Designing a minibinder against a YciI family protein

The target was a YciI family protein from Gammaproteobacteria.

Target sequence: MQLYIISLKYKVSLARVEEVFSAHIAYTERLHAEGKVIISGRREPRTGGVLVAANCTSEEIKEIVANDPYHINNIADFEIIDFIPTRLWDKRLNDFSV

Starting binder sequence: MSAEERRRELKELLRELEAAKDFDPEEVRELARRFVALGFKPEKDPEAREVNRLLVEAARKFF

Predicted starting complex, target first:
Amino acid sequence: MQLYIISLKYKVSLARVEEVFSAHIAYTERLHAEGKVIISGRREPRTGGVLVAANCTSEEIKEIVANDPYHINNIADFEIIDFIPTRLWDKRLNDFSV
Amino acid sequence: MSAEERRRELKELLRELEAAKDFDPEEVRELARRFVALGFKPEKDPEAREVNRLLVEAARKFF
């Protein structure tokens, strides 16, 4: 199983980020519903976000980034880290919401 | 969805956001999905602008 960390860092003011926020959230919710994003979260401090993607080819990950409203509107820079989990806690990634 | 139904749902979103002071992250996600699905543009619609403002306020501590 291959996973992808999609790191985004805001490159505009938080006011500009907040103008696009609803579109970004609706987008990531669709990705969750499709089973392509298994974790999403905010950076601390509030400088960006992180998504963990699964069930995707590397081409699909490029499309996920390209279609993110934060990419389309030049809100954030994106970095993709692909990795293979060699050890999983409890092998149930979907249990993070404990 | 008809134009009348879209306006009614926008007003319902506004009332929900005005009525409660705290939302958890899942509630914020659901409200965001409902708002975006209506297709209003906050820059052109005063009620949509207010819904967006309140939604962002509710979201700030999580997102």
């Amino acid at each position: 199983m291959q996973l992808y960390i999609i790191s985004l860092k805001y490159k505009v003011s938080l006011a500009r980020v907040e103008e696009v926020f609803s579109a970004h959230i609706a987008y990531t919710e669709r990705l969750h519903a499709e089973g392509k994003v298994i974790i999403s979260g905010r950076r601390e401090p509030r400088t960006g976000g992180v998504l963990v993607a699964a069930n995707c080819t590397s081409e699909e990950i490029k499309e996920i980034v390209a279609n993110d409203p934060y990419h389309i509107n030049n809100i954030a820079d994106f970095e993709i880290i692909d990795f293979i989990p060699t050890r999983l806690w409890d092998k149930r990634l979907n249990d993070f919401s404990v | 969805m008809s134009a009348e139904e879209r306006r009614r749902e926008l007003k319902e979103l506004l009332r929900e956001l005005e009525a409660a002071k705290d939302f958890d992250p899942e509630e914020v996600r659901e409200l965001a999905r409902r708002f975006v699905a209506l297709g209003f543009k906050p820059e052109k619609d005063p009620e949509a602008r207010e819904v967006n403002r309140l939604l962002v306020e509710a979201a700030r501590k999580f997102f």

The structures and the effects of each mutation were all computed, not measured.

According to the structural model, the first mutant, K61Y, decreased binding. K61, on the binder's third helix, had only grazed the target's R42. The tyrosine mutant could not be placed reliably, and so faint a contact hardly explained why.

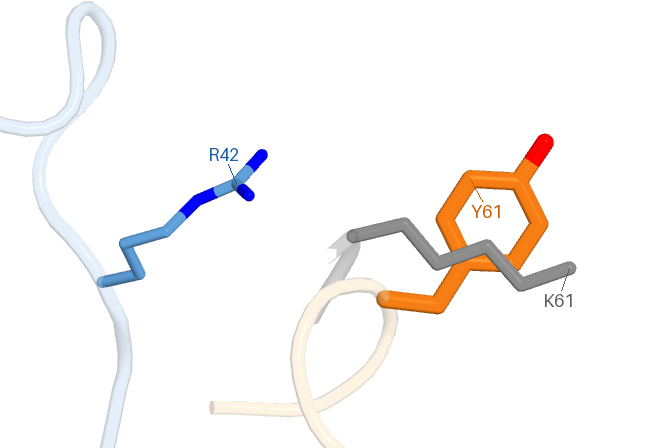
K61Y near target R42, with the old side chain gray, the new one orange and target residues blue. Dashes in these pictures mark polar contacts in a single prediction; the text counts only contacts that most of the models share.

What R60A produced was weaker predicted binding. The binder's R60 had made a salt bridge with target E18 and a backbone hydrogen bond to target R42, despite lying near the like-charged R46. Alanine cannot form that bridge, which may be why this mutant had no dependable pose.

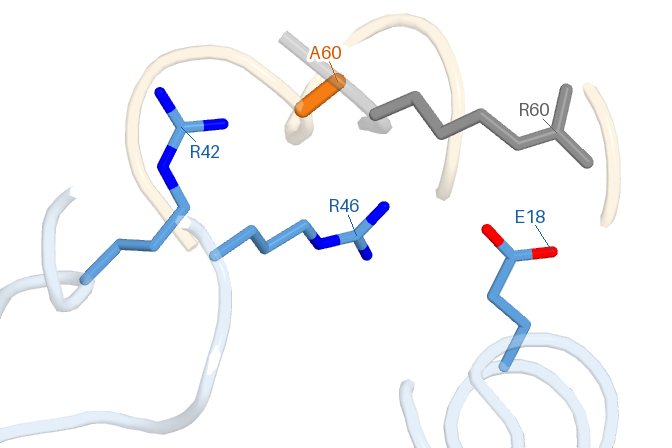
R60A with target E18, R42 and R46.

R29E was predicted to bind less well than the current lead, still the starting design. R29, on the binder's second helix, had rested against target I25 and E29, pairing with the latter's charge. Glutamate probably turned attraction into repulsion, and the docking became uncertain.

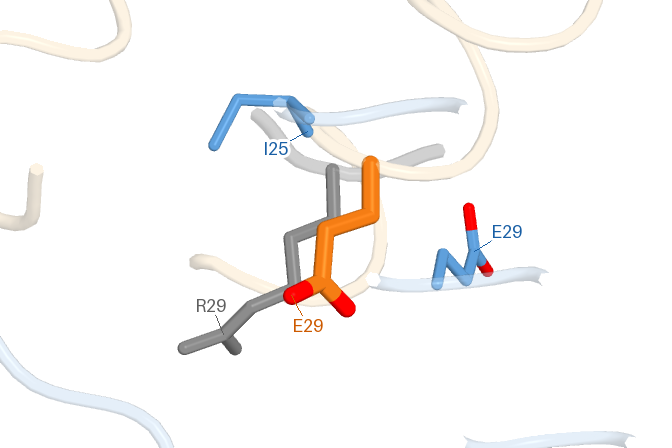
R29E with target I25 and E29.

For R33F/F35A/V56P, we'd expect weaker binding than the current lead's. Binder R33 had lain against target A26 and E29, F35 against S22, and V56 against E18 and F21. No convincing complex emerged. Proline could have disrupted the third helix, but the three mutations shared the blame.

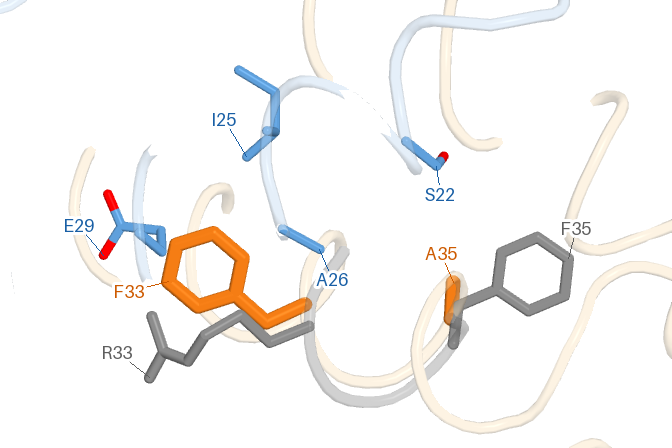
R33F and F35A laid onto the earlier pose, with target S22, I25, A26 and E29.

R29K/A32D/F62A left the design a weaker binder in the prediction, with no clear pose. Lysine kept the charge at binder position 29, and F62 had only brushed target R42. That made A32D a suspect, though an unproven one, since it put a charge where alanine had met the target's hydrophobic I25.

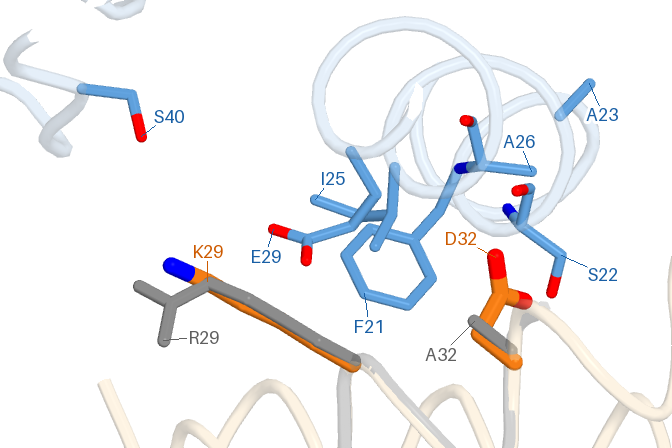
R29K and A32D laid onto the earlier pose, with target residues including I25 and E29.

According to the model, N52V/L55H/F62S decreased binding. The binder's N52 had hydrogen-bonded to target S22, while L55 and F62 had sat at the fringes of S22 and R42. Valine cannot make that bond, and two hydrophobic side chains turned polar, but without a trustworthy pose the effects were inseparable.

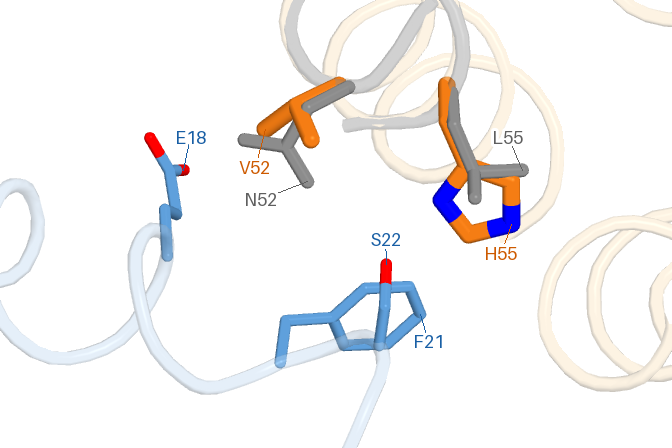
N52V and L55H laid onto the earlier pose, with target E18, F21 and S22.

What L55I produced was tighter predicted binding. Where leucine had skimmed target S22, isoleucine packed against target F21, and the binder's A32 gained contact with S22. Branching closer to the backbone apparently suited that aromatic ring. This mutant became the current lead.

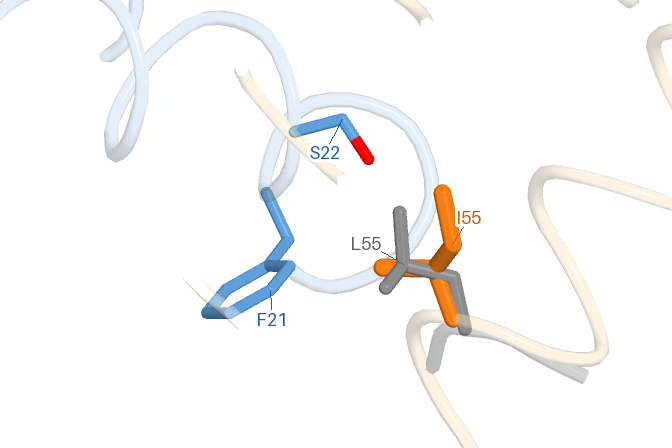
L55I with target F21 and S22.

R33T/R60A/K61R was predicted to bind about as well as the current lead. The binder gave up two salt bridges, from R33 to target E29 and from R60 to target E18, leaving only glancing contacts, and R61 grazed R42 as lysine had. So R60 was dispensable in this setting, perhaps thanks to I55 or the accompanying mutations. None of the three was kept.

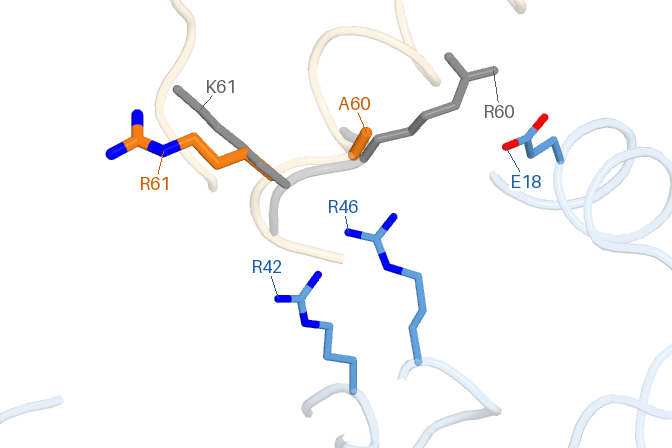
R60A and K61R with target E18, R42 and R46.

For V28T/A59S/F63H, we'd expect far weaker binding than the current lead's. All three binder residues had packed against target F21, and F63 against I25 too. Each became more polar, and the model no longer settled on a pose. Together they suggested that this patch wanted nonpolar partners.

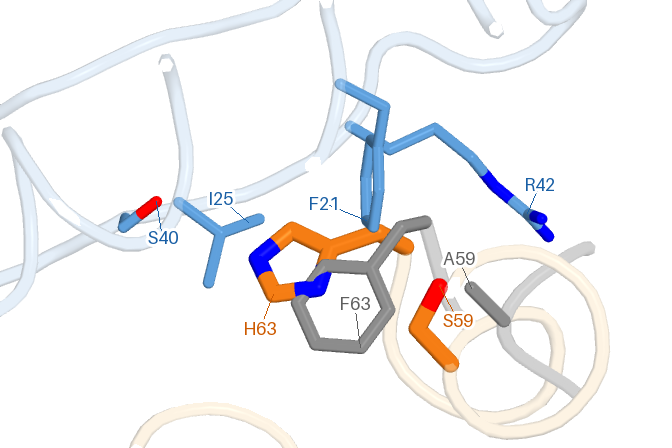
A59S and F63H with target F21, I25, S40 and R42.

K11R/V56A/E57R left the design a much stronger predicted binder. Alanine at binder position 56 kept contact with target E18 but let go of F21, while positions 11 and 57 made no steady contact before or after. Elsewhere, the binder's N52 gained a hydrogen bond to the target's E19 backbone, and R60 packed against E18. A smaller side chain may have let the helix settle, and trading glutamate for arginine may have suited the acidic surface nearby. All three were carried forward, their separate shares unknown.

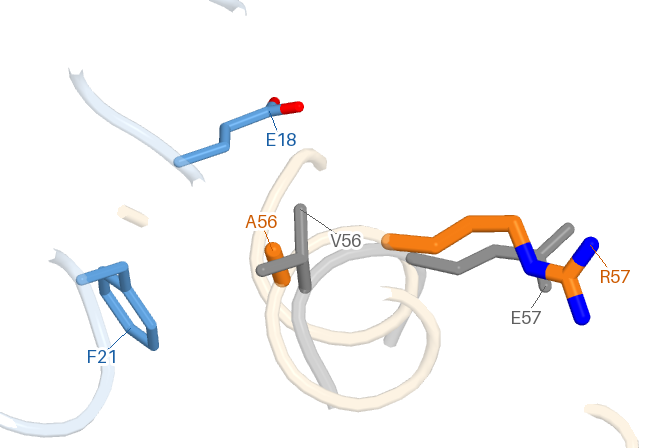
V56A and E57R with target E18 and F21.

According to the model, F35P/I55V/F63L sharply decreased binding, leaving no credible pose. Binder F35 had rested on target S22, I55 on F21, and F63 on F21 and I25, with a backbone hydrogen bond to R46. A proline in the second helix and less bulk around F21 were both plausible causes.

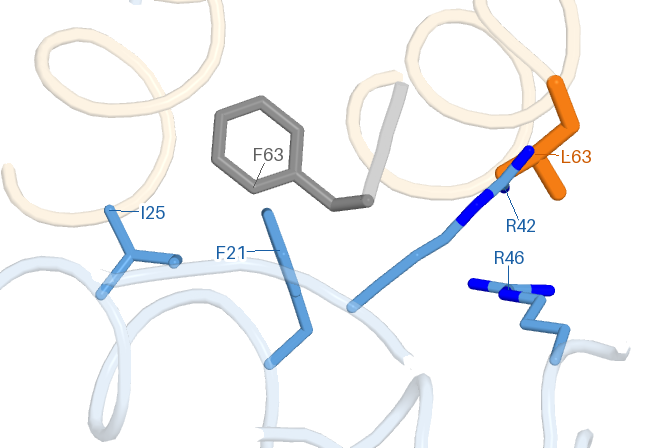
F63L laid onto the earlier pose, with target F21, I25, R42 and R46.

What F23L/R29I/F62Y produced was essentially unaltered predicted binding. The binder's I29 still touched target E29, without the salt bridge or the I25 contact. Position 23 stayed clear of the target, and Y62 only brushed R42. Binder A32 lost I25, but R33 gained A26 and E26 no longer crowded the target's like-charged E29, so the changes may have balanced. The current lead stayed.

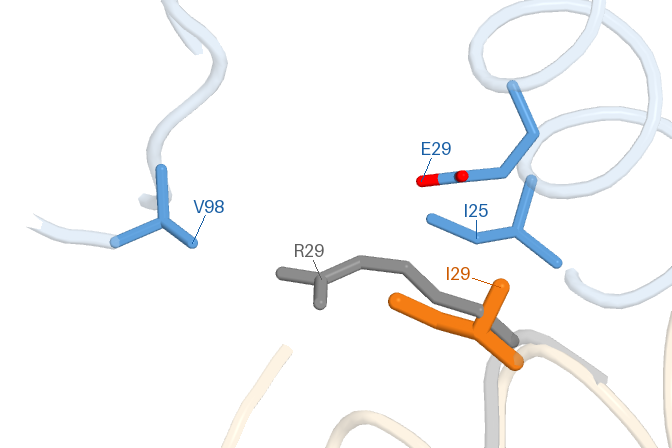
R29I with target I25, E29 and V98.

E43S had computed binding on a level with the current lead's and was not kept. This binder loop position had no steady contact with either side chain, consistent with its charge mattering little.

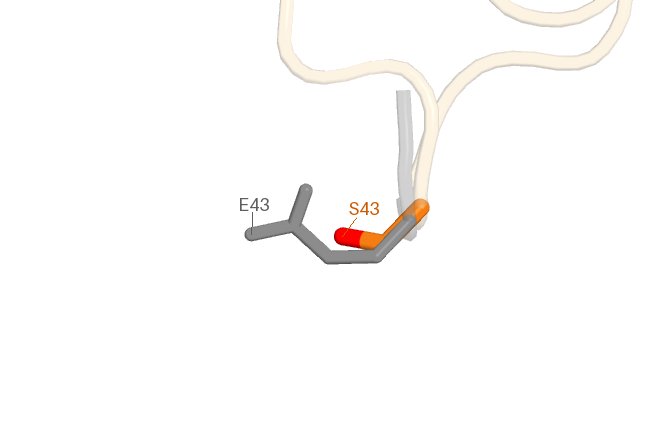
E43S, with no target residue close enough to draw.

For E26R/R29I/E30R, we'd expect binding on par with the current lead's. R26 removed a repulsion from target E29, though neither new arginine made steady contact. The binder's I29 packed against target I25 and E29, R33 gained A26, and F35 lost S22. Extra positive charge brought no net benefit in this combination, which was set aside.

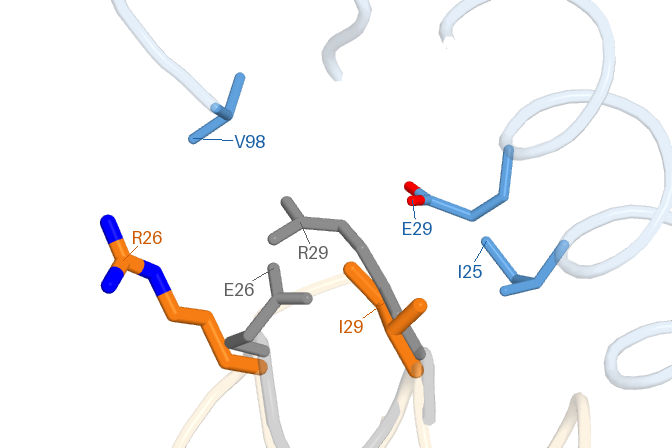
E26R and R29I with target I25, E29 and V98.

R29H left the design a much weaker predicted binder. Histidine still packed against target I25 and E29, swapping the salt bridge for a hydrogen bond, and the repulsion from binder E26 disappeared. These contacts did not explain the drop, since mutants carrying isoleucine had lost the same bridge without a net penalty.

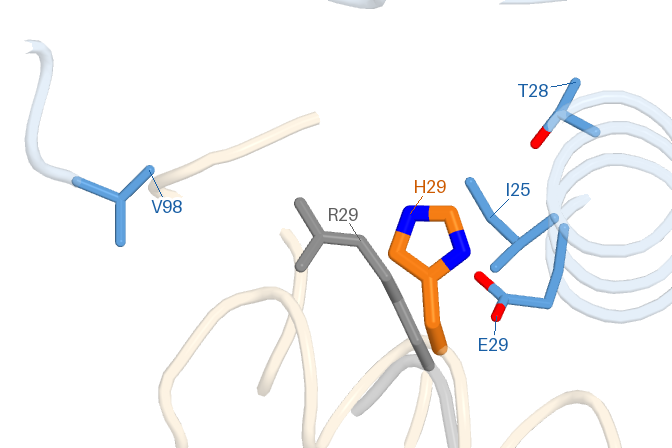
R29H with target I25, T28, E29 and V98.

According to the model, R29I/A59G/F62Y increased binding. The binder's I29 lay against target I25 and E29, Y62 skimmed R42, and G59 all but released F21, which A56 now contacted. The repulsion from binder E26 went away, as did F35's contact with S22. Because R29I and F62Y had been neutral alongside F23L, glycine was a candidate for the gain, perhaps by making room around F21, though it was never tested alone. This mutant became the current lead.

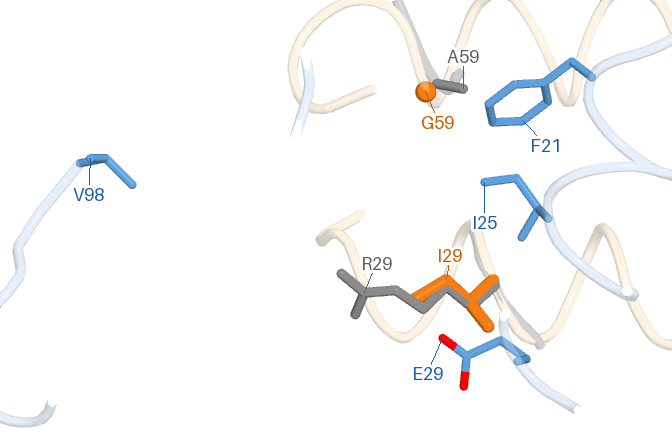
R29I and A59G with target F21, I25, E29 and V98.

What N52A produced was tighter predicted binding. Asparagine's hydrogen bonds to target S22 and the E19 backbone gave way to alanine packing against E19. The binder's P42 and R49 also reached E19, and V36 shifted from A26 to A23, while I29 and A32 lost I25. The small side chain seemingly allowed a closer fit around E19 that outweighed those losses, and it was kept.

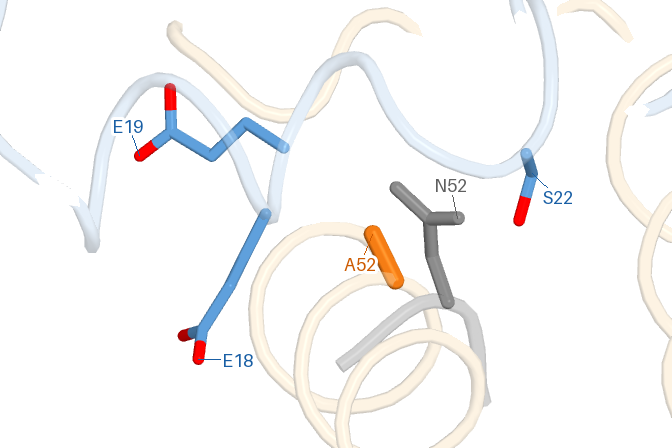
N52A with target E18, E19 and S22.

That mutant was the best overall, predicted with a confident interface and far stronger binding than the start. It carried K11R/R29I/N52A/L55I/V56A/E57R/A59G/F62Y.

Final binder sequence: MSAEERRRELRELLRELEAAKDFDPEEVIELARRFVALGFKPEKDPEAREVARLIARAGRKYF

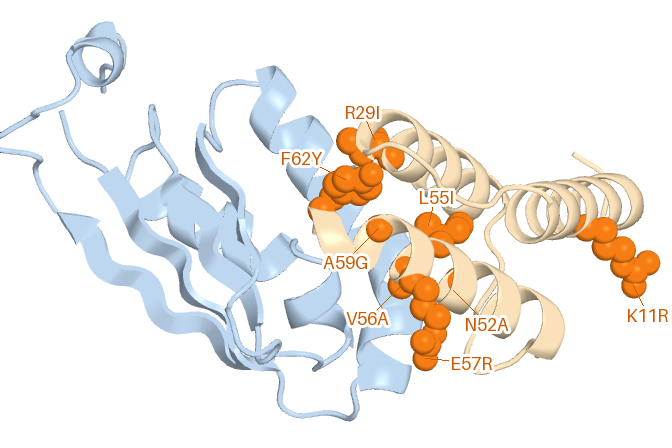
The final complex, target pale blue and binder pale orange, with side chains changed from the start as orange spheres.

So what did this target want? The predictions favored nonpolar cover for its F21, supplied by binder V28, I55, A56 and F63, with F63 also reaching I25. Binder A32, F35 and V36 covered target S22. Small residues were favored along the third helix: alanine at 52 on its own evidence, and alanine at 56 and glycine at 59 within combinations. Arginines met the target's acids in the final model, R49 pairing with E19, and R57 and R60 with E18, although R60 was not always essential. Opposite target E29, binder position 29 accepted arginine or, in combinations, isoleucine.

The predictions argued against glutamate or histidine at binder position 29, and against K61Y or a lone R60A in the starting design. Less directly, they disfavored helix prolines, aspartate at 32, shrinking I55 and F63, and polar replacements around the target's F21.